# Reading a minibinder interface on a bacterial 8-oxo-dGTP diphosphatase

The binder covers a surface of bacterial 8-oxo-dGTP diphosphatase where strands bearing aliphatic, aromatic and charged side chains meet neighbouring loops and the start of a helix. The binder is a helical protein of 81 residues.

Target sequence: MAEKTIIQVAAGLIKKDQRYLITKRPAGVHLAGFWEFPGGKRETGESLEECLQRELKEELGIDITHGSPFHMIRHEYPEKLVELHFFCCTIQSGEPQALGCEEWRWVTPKELTEFEFPPADRPIIDMLQQQSERNKQDARNGQTTRPQPKSKPEA

Starting binder: MLSREERLEKLRKLFEEGAGAAELKKELEELMEMVKDNPEARQKGEHIIYLPYYEKAGATPEETLEQIIKDLEAIKEILQQ

Predicted structure:
């Protein structure tokens, strides 16, 4: 039975103070100078979480929290299936450094439209912007028409 | 106001030349608008807009450019029918 090779890429939606960390693609690759959410290819023998930790340490010098799945984009080429897995996470330790990218920025969801992203990232950007608008609306309205969010440890 | 064929040729040349991000983003968005109502052509357009992740998945720059050219030719043929 012939199956396509599955290649997995992990990317981090790294959040701090309502801002997300974005990185600028370095010279020497297609779409150099475009912005992206940091991450890279899963290697044999590691989980997607381990991949993301390794890539972010290498590219930015940071350690992240255990990420939670946010969204997955599956894209099929003639000889391979590429899965792009986005995880929400925060920095556990370290400060961003441009170790494997040309530049990095902390940006709000609204500011994302000011940066040149590949069109492939548009769905993620839309999701982040819609989530941000919904949160603003809920805070403004006081959330009296919906169940209140619960703190997990509270009674 | 470029024709479809002119846009496809412009996009091919931009990739071959390593053009700047802003010009590529515009042409990629125009490509997706061009193919949005034709599922077969849209599939080929999606190959192109996801090629940065194809490179992250291990494709060489040469393999990536070959795939881009192949998809652009396919779109041209599909839309001429």

All structures and changes in binding described here are computed, not measured. Each round makes substitutions in the parent sequence, the best binder so far, and is judged against it.

## 1. What do F15H in helix 1 and I49F in helix 3 do together?

Predicted affinity falls. In the parent, F15 grazes the target's H30 and L31, while I49 rests on target P119. The variant cannot be placed reliably, so neither substitution can be singled out.

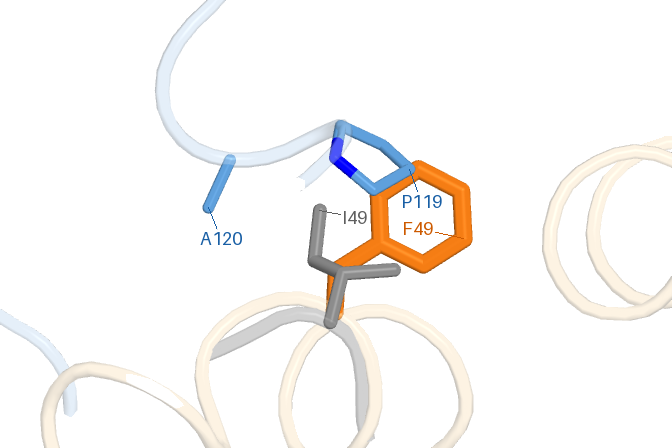
I49F beside target P119 and A120, with the old side chain gray, the new one orange and target residues blue. In every panel, a dashed line is a polar contact in that particular model; a bond that most other predictions lack is treated as absent in the text.

## 2. How does K25R fare in helix 2?

It is predicted to be neutral. Lysine lies against the target's F34 and E116; arginine forms a salt bridge with E116 but leaves F34. The gain and loss may cancel.

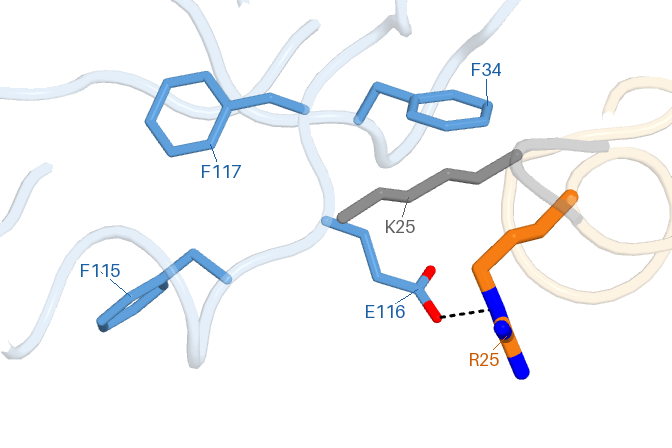
K25R near target F34 and E116.

## 3. What follows from L28Q in helix 2 with E46L in helix 3?

Predicted affinity holds steady. Glutamine meets the target's P119 more fully than leucine does, and position 46 only brushes target H75 either way. Binder A21 also gains contact with target E116, without evident benefit.

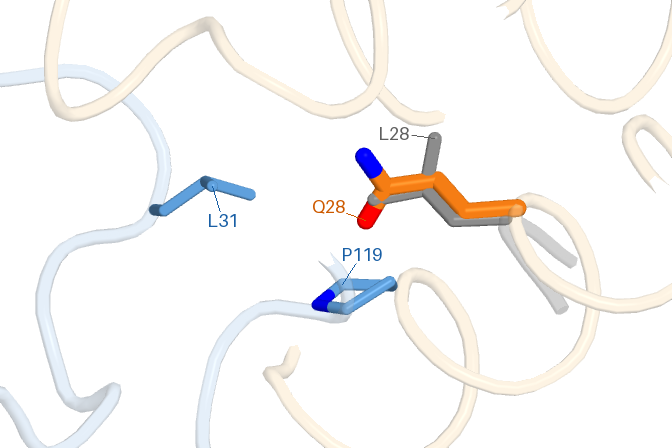
L28Q near target L31 and P119.

## 4. What happens with L28P and E29Q in helix 2?

The pair is predicted to be deleterious. L28 only skims the target's P119 and E29 has no stable partner, yet the variant's binding mode is uncertain. A proline inside the helix may disrupt it, though that substitution is not tested alone.

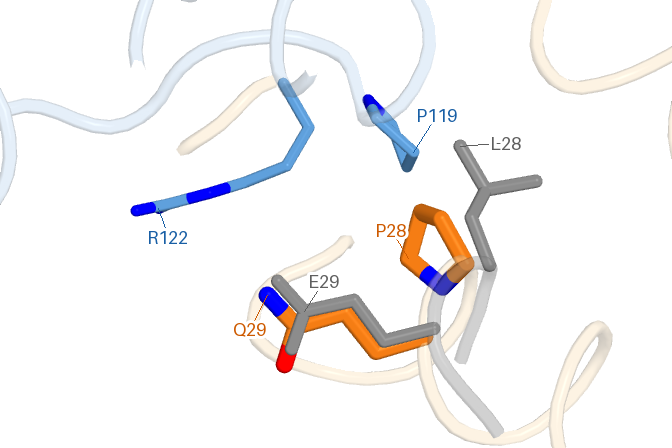
L28P and E29Q with target P119 and R122.

## 5. How do Y53R and E55L in helix 3 affect binding?

Predicted affinity drops. Y53 sits against the target's L84, A120 and D121, hydrogen bonding to D121. E55 forms a salt bridge with target R25 and a hydrogen bond to the backbone of target H30. No dependable complex emerges, and losing either the ring or the carboxylate could be responsible.

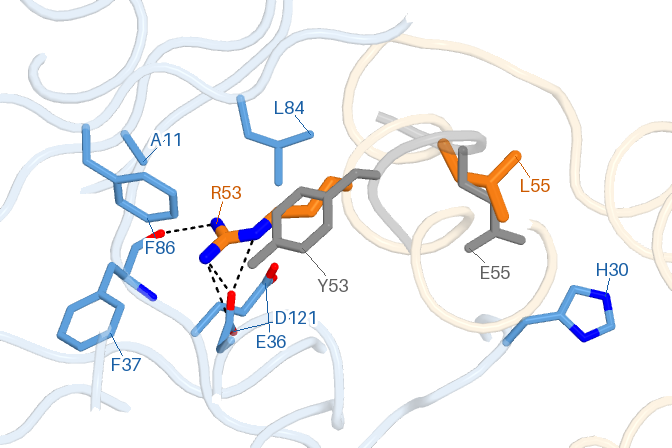
Y53R and E55L amid target H30, E36, L84 and D121.

## 6. What is the effect of A57L in helix 3?

It is predicted to be deleterious. Alanine's methyl group nestles against the target's I7 and V82. With leucine the binder has no convincing placement, which suggests too little room for a larger side chain.

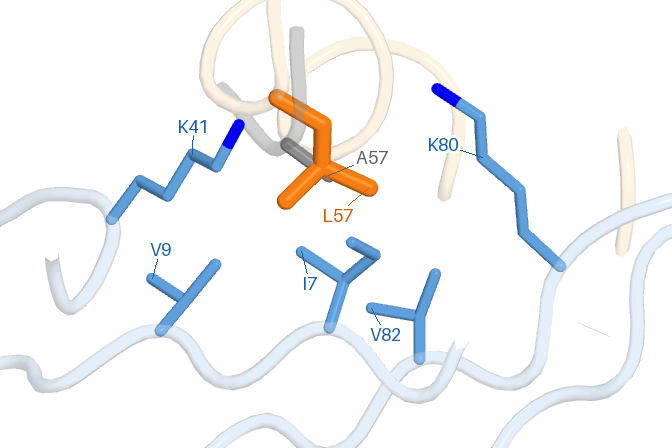
A57L near target I7, V9 and V82.

## 7. How does E55N fare in helix 3?

Predicted affinity is essentially unchanged. Asparagine replaces the salt bridge to the target's R25 with a hydrogen bond and gives up the contacts with target H30. A negative charge thus appears dispensable here.

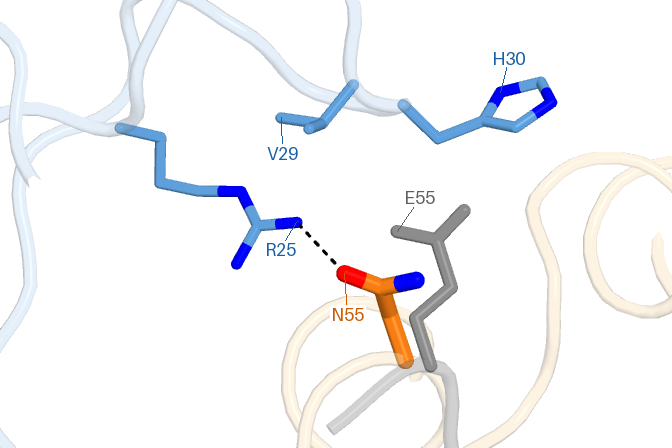
E55N with target R25, V29 and H30.

## 8. What comes of E46P in helix 3 with Q67K in helix 4?

Predicted affinity falls. E46 has only a glancing contact with the target's H75, and Q67 leans on target Y77. The variant's position is unresolved; proline could distort helix 3, but the lysine may also contribute.

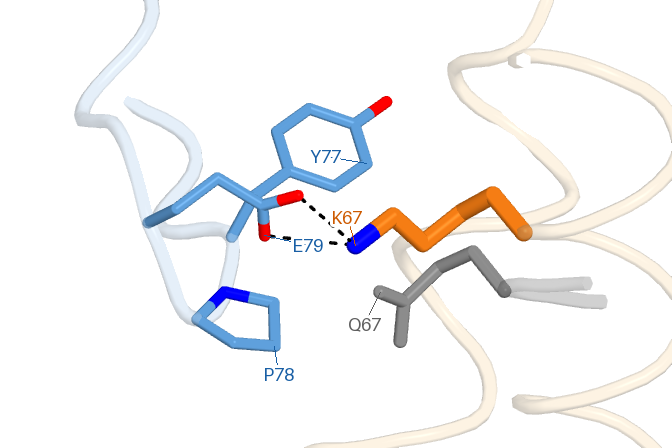
Q67K near target Y77, P78 and E79.

## 9. What does K25M do in helix 2?

The substitution is predicted to be neutral. Methionine keeps lysine's contacts with the target's F34 and E116, although binder H47 loses touch with target H75. A long side chain seems sufficient at position 25, charged or not.

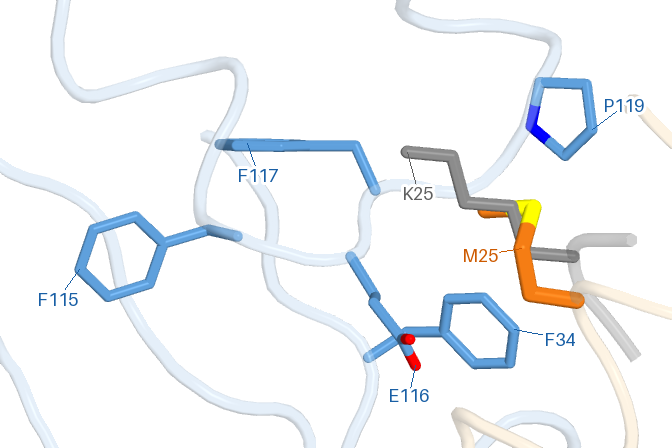
K25M near target F34 and E116.

## 10. How does Y50F in helix 3 affect binding?

Predicted affinity rises, and Y50F enters the parent sequence. Tyrosine contacts the target's I73, H75 and A120, and its backbone hydrogen bonds to target Y77. Phenylalanine loses that bond and A120, keeps I73 and H75, and settles against Y77 and target V82. This largely nonpolar patch plausibly prefers a ring with no hydroxyl to bury.

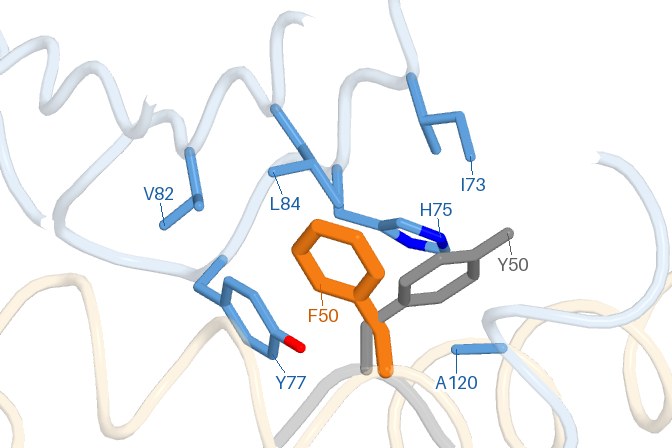
Y50F among target I73, H75, Y77, V82 and A120.

## 11. What is the effect of A21P in helix 2?

It is predicted to be beneficial and is carried forward. In the current parent, alanine touches the target's F34 and E116; proline keeps both and adds target G33. Proline is well tolerated at the start of a helix, where its ring may add contact while steadying the backbone.

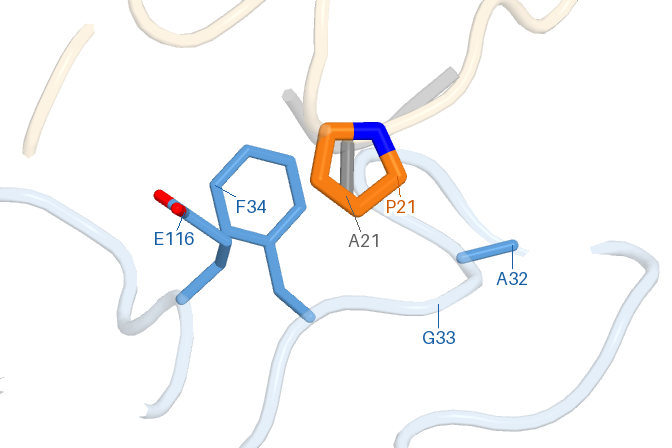
A21P beside target G33, F34 and E116.

## 12. What happens with Y54L in helix 3?

Predicted affinity declines. Tyrosine lies against the target's Y77 and K80, whereas leucine reaches only Y77. The shorter side chain probably covers less of the target in this parent.

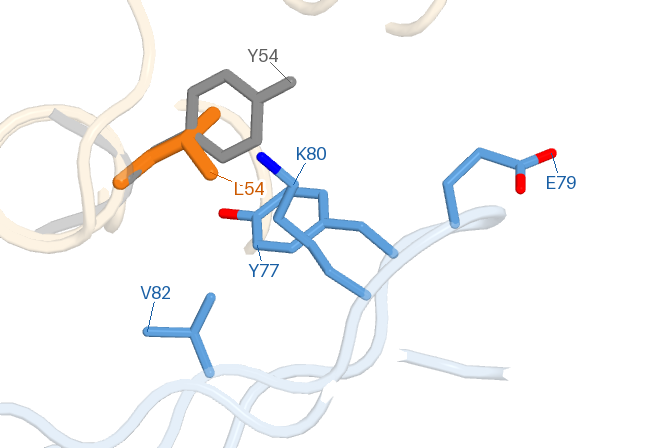
Y54L near target Y77 and K80.

## 13. How does E55D fare in helix 3?

Predicted affinity falls sharply. Aspartate keeps the salt bridge to the target's R25 and still touches target H30, but loses the hydrogen bond to its backbone. Elsewhere, binder L24 leaves target L31, binder H47 leaves target H75, and binder F50 shifts toward target A120.

E55N lost the same bond harmlessly in an earlier parent, so that loss is an incomplete explanation. Holding the salt bridge with a shorter side chain may pull the binder out of position.

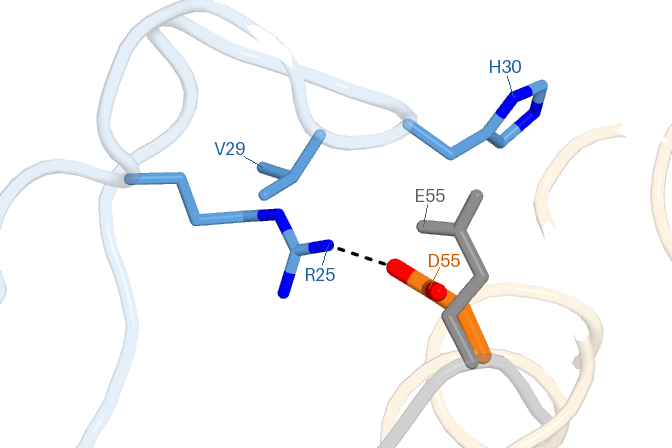
E55D with target R25, V29 and H30.

## 14. What does I49L do in helix 3?

It is predicted to be deleterious. Both isomers rest on the target's P119, but binder L51 loses contact with target H30. The different branching may nudge the helix, though the contacts offer little explanation.

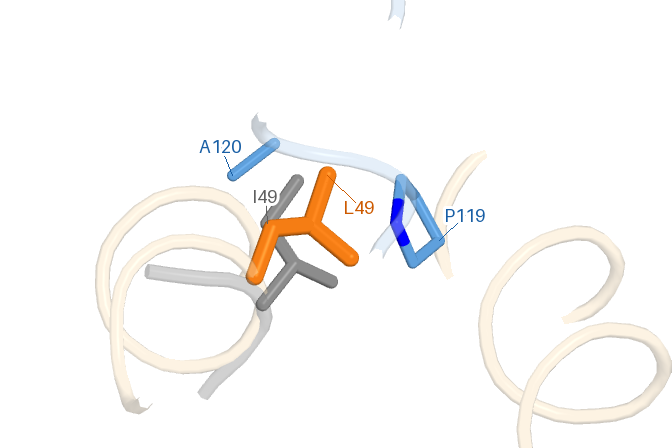
I49L beside target P119 and A120.

## 15. What follows from H47N and L51V in helix 3?

Predicted affinity rises sharply, and both substitutions join the parent sequence. H47 lies against the target's H75 and Y77 and hydrogen bonds to the backbone of target E76. Asparagine instead hydrogen bonds to H75, while keeping the contact and backbone hydrogen bond with Y77. L51 presses on target H30 and L31, which valine only grazes, along with Y77.

The smaller side chains may let the helix seat better, but their separate contributions are unknown.

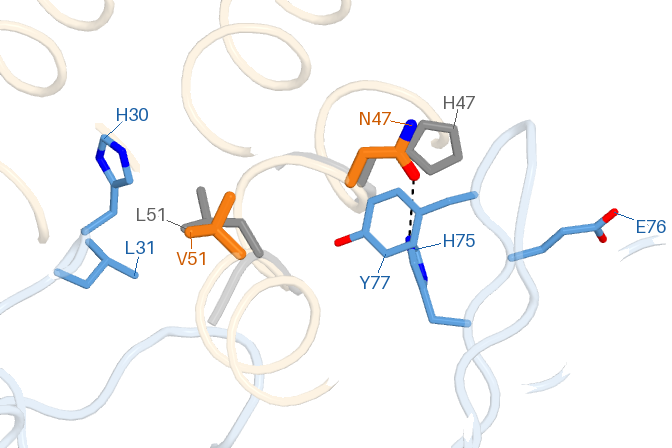
H47N and L51V with target H30, L31, H75, E76 and Y77.

## 16. What does Y54L do in the current parent?

This time it is predicted to be neutral. Leucine again keeps the target's Y77 and loses target K80. Binder K25 leaves target F34, and binder K56 moves away from the like-charged target R25. That relief might offset the losses, so the value of tyrosine appears to depend on context.

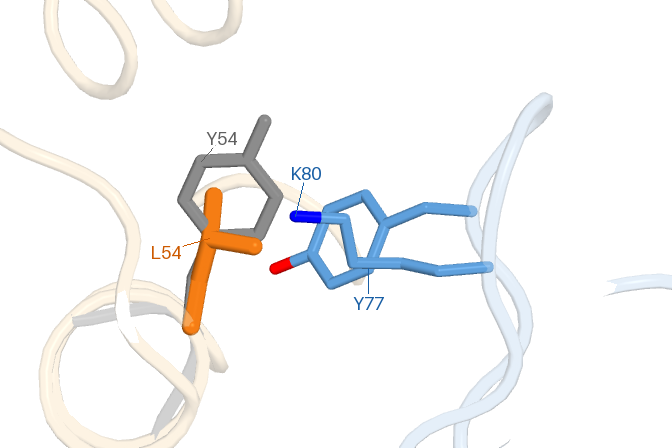
Y54L beside target Y77 and K80.

## 17. How do P52R in helix 3 and Q67I in helix 4 fare?

Predicted affinity falls. Arginine keeps proline's contacts with the target's L31 and P118 and adds salt bridges to target E36 and D121, but approaches the positive target R25. Isoleucine, like glutamine, touches target Y77. Binder I49 gains target A120, while binder Y53 no longer lies against D121. Repulsion and crowding may outweigh the salt bridges, though Q67I could share the cost.

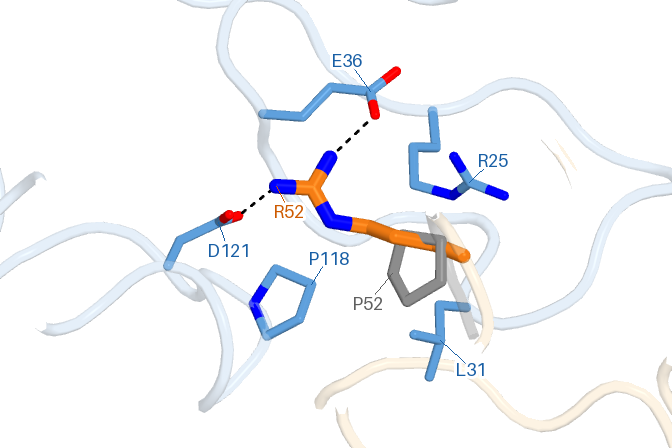
P52R among target R25, L31, E36, P118 and D121.

## 18. What is the effect of A22S in helix 2?

Predicted affinity stays about the same. Neither side chain has a lasting contact with the target, which probably explains the tolerance. Binder V51 moves closer to target L31 without apparent benefit.

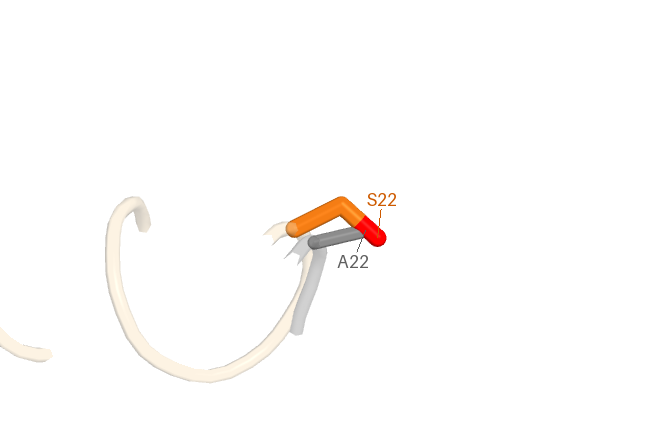
A22S, with no target residue close enough to be drawn.

## 19. What happens with V51F in helix 3?

It is predicted to be strongly deleterious. Valine lightly touches the target's H30, L31 and Y77. Phenylalanine engages only L31, and binder L24 loses its own contact with that residue. The bulky ring probably crowds a space that accommodates valine or leucine.

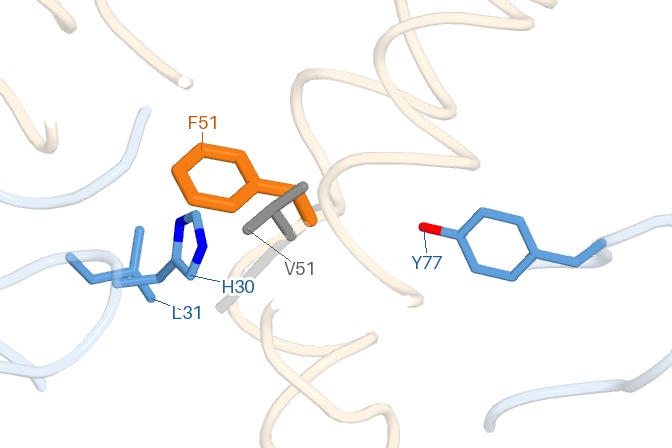
V51F near target H30, L31 and Y77.

## The resulting design and what the target favors

The best design comes from round 15 and carries A21P, H47N, Y50F and L51V. Its predicted affinity is far above that of the starting binder, and its interface is modelled with confidence.

Final binder: MLSREERLEKLRKLFEEGAGPAELKKELEELMEMVKDNPEARQKGENIIFVPYYEKAGATPEETLEQIIKDLEAIKEILQQ

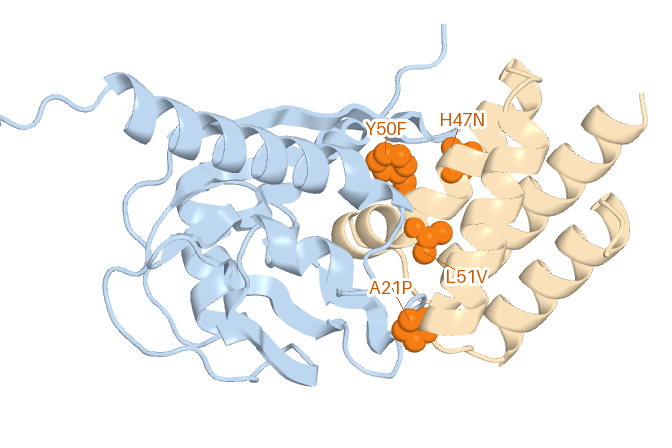
The whole final complex, with the target pale blue, the binder pale orange and side chains that differ from the start as orange spheres.

Helix 3 carries most of the interface. The predictions favor phenylalanine at binder position 50, against the target's I73, H75, Y77 and L84, and a compact hydrogen-bonding asparagine at 47 together with valine at 51. They also favor keeping isoleucine at 49 over target P119 and a small alanine at 57 beside target I7 and V82. At 55, glutamate or asparagine can engage target R25.

Binder P52 and Y53 remain against target P118 and D121 respectively, and K56 pairs with target E36, although none is tested alone. On helix 2, the predictions favor proline at 21 against target G33 and F34, while position 25 accepts lysine, arginine or methionine.

The predictions argue against extra bulk at 51 or 57, aspartate at 55 and, less certainly, proline at 28 or 46 and arginine at 52. Close fit appears to matter more on this surface than added salt bridges.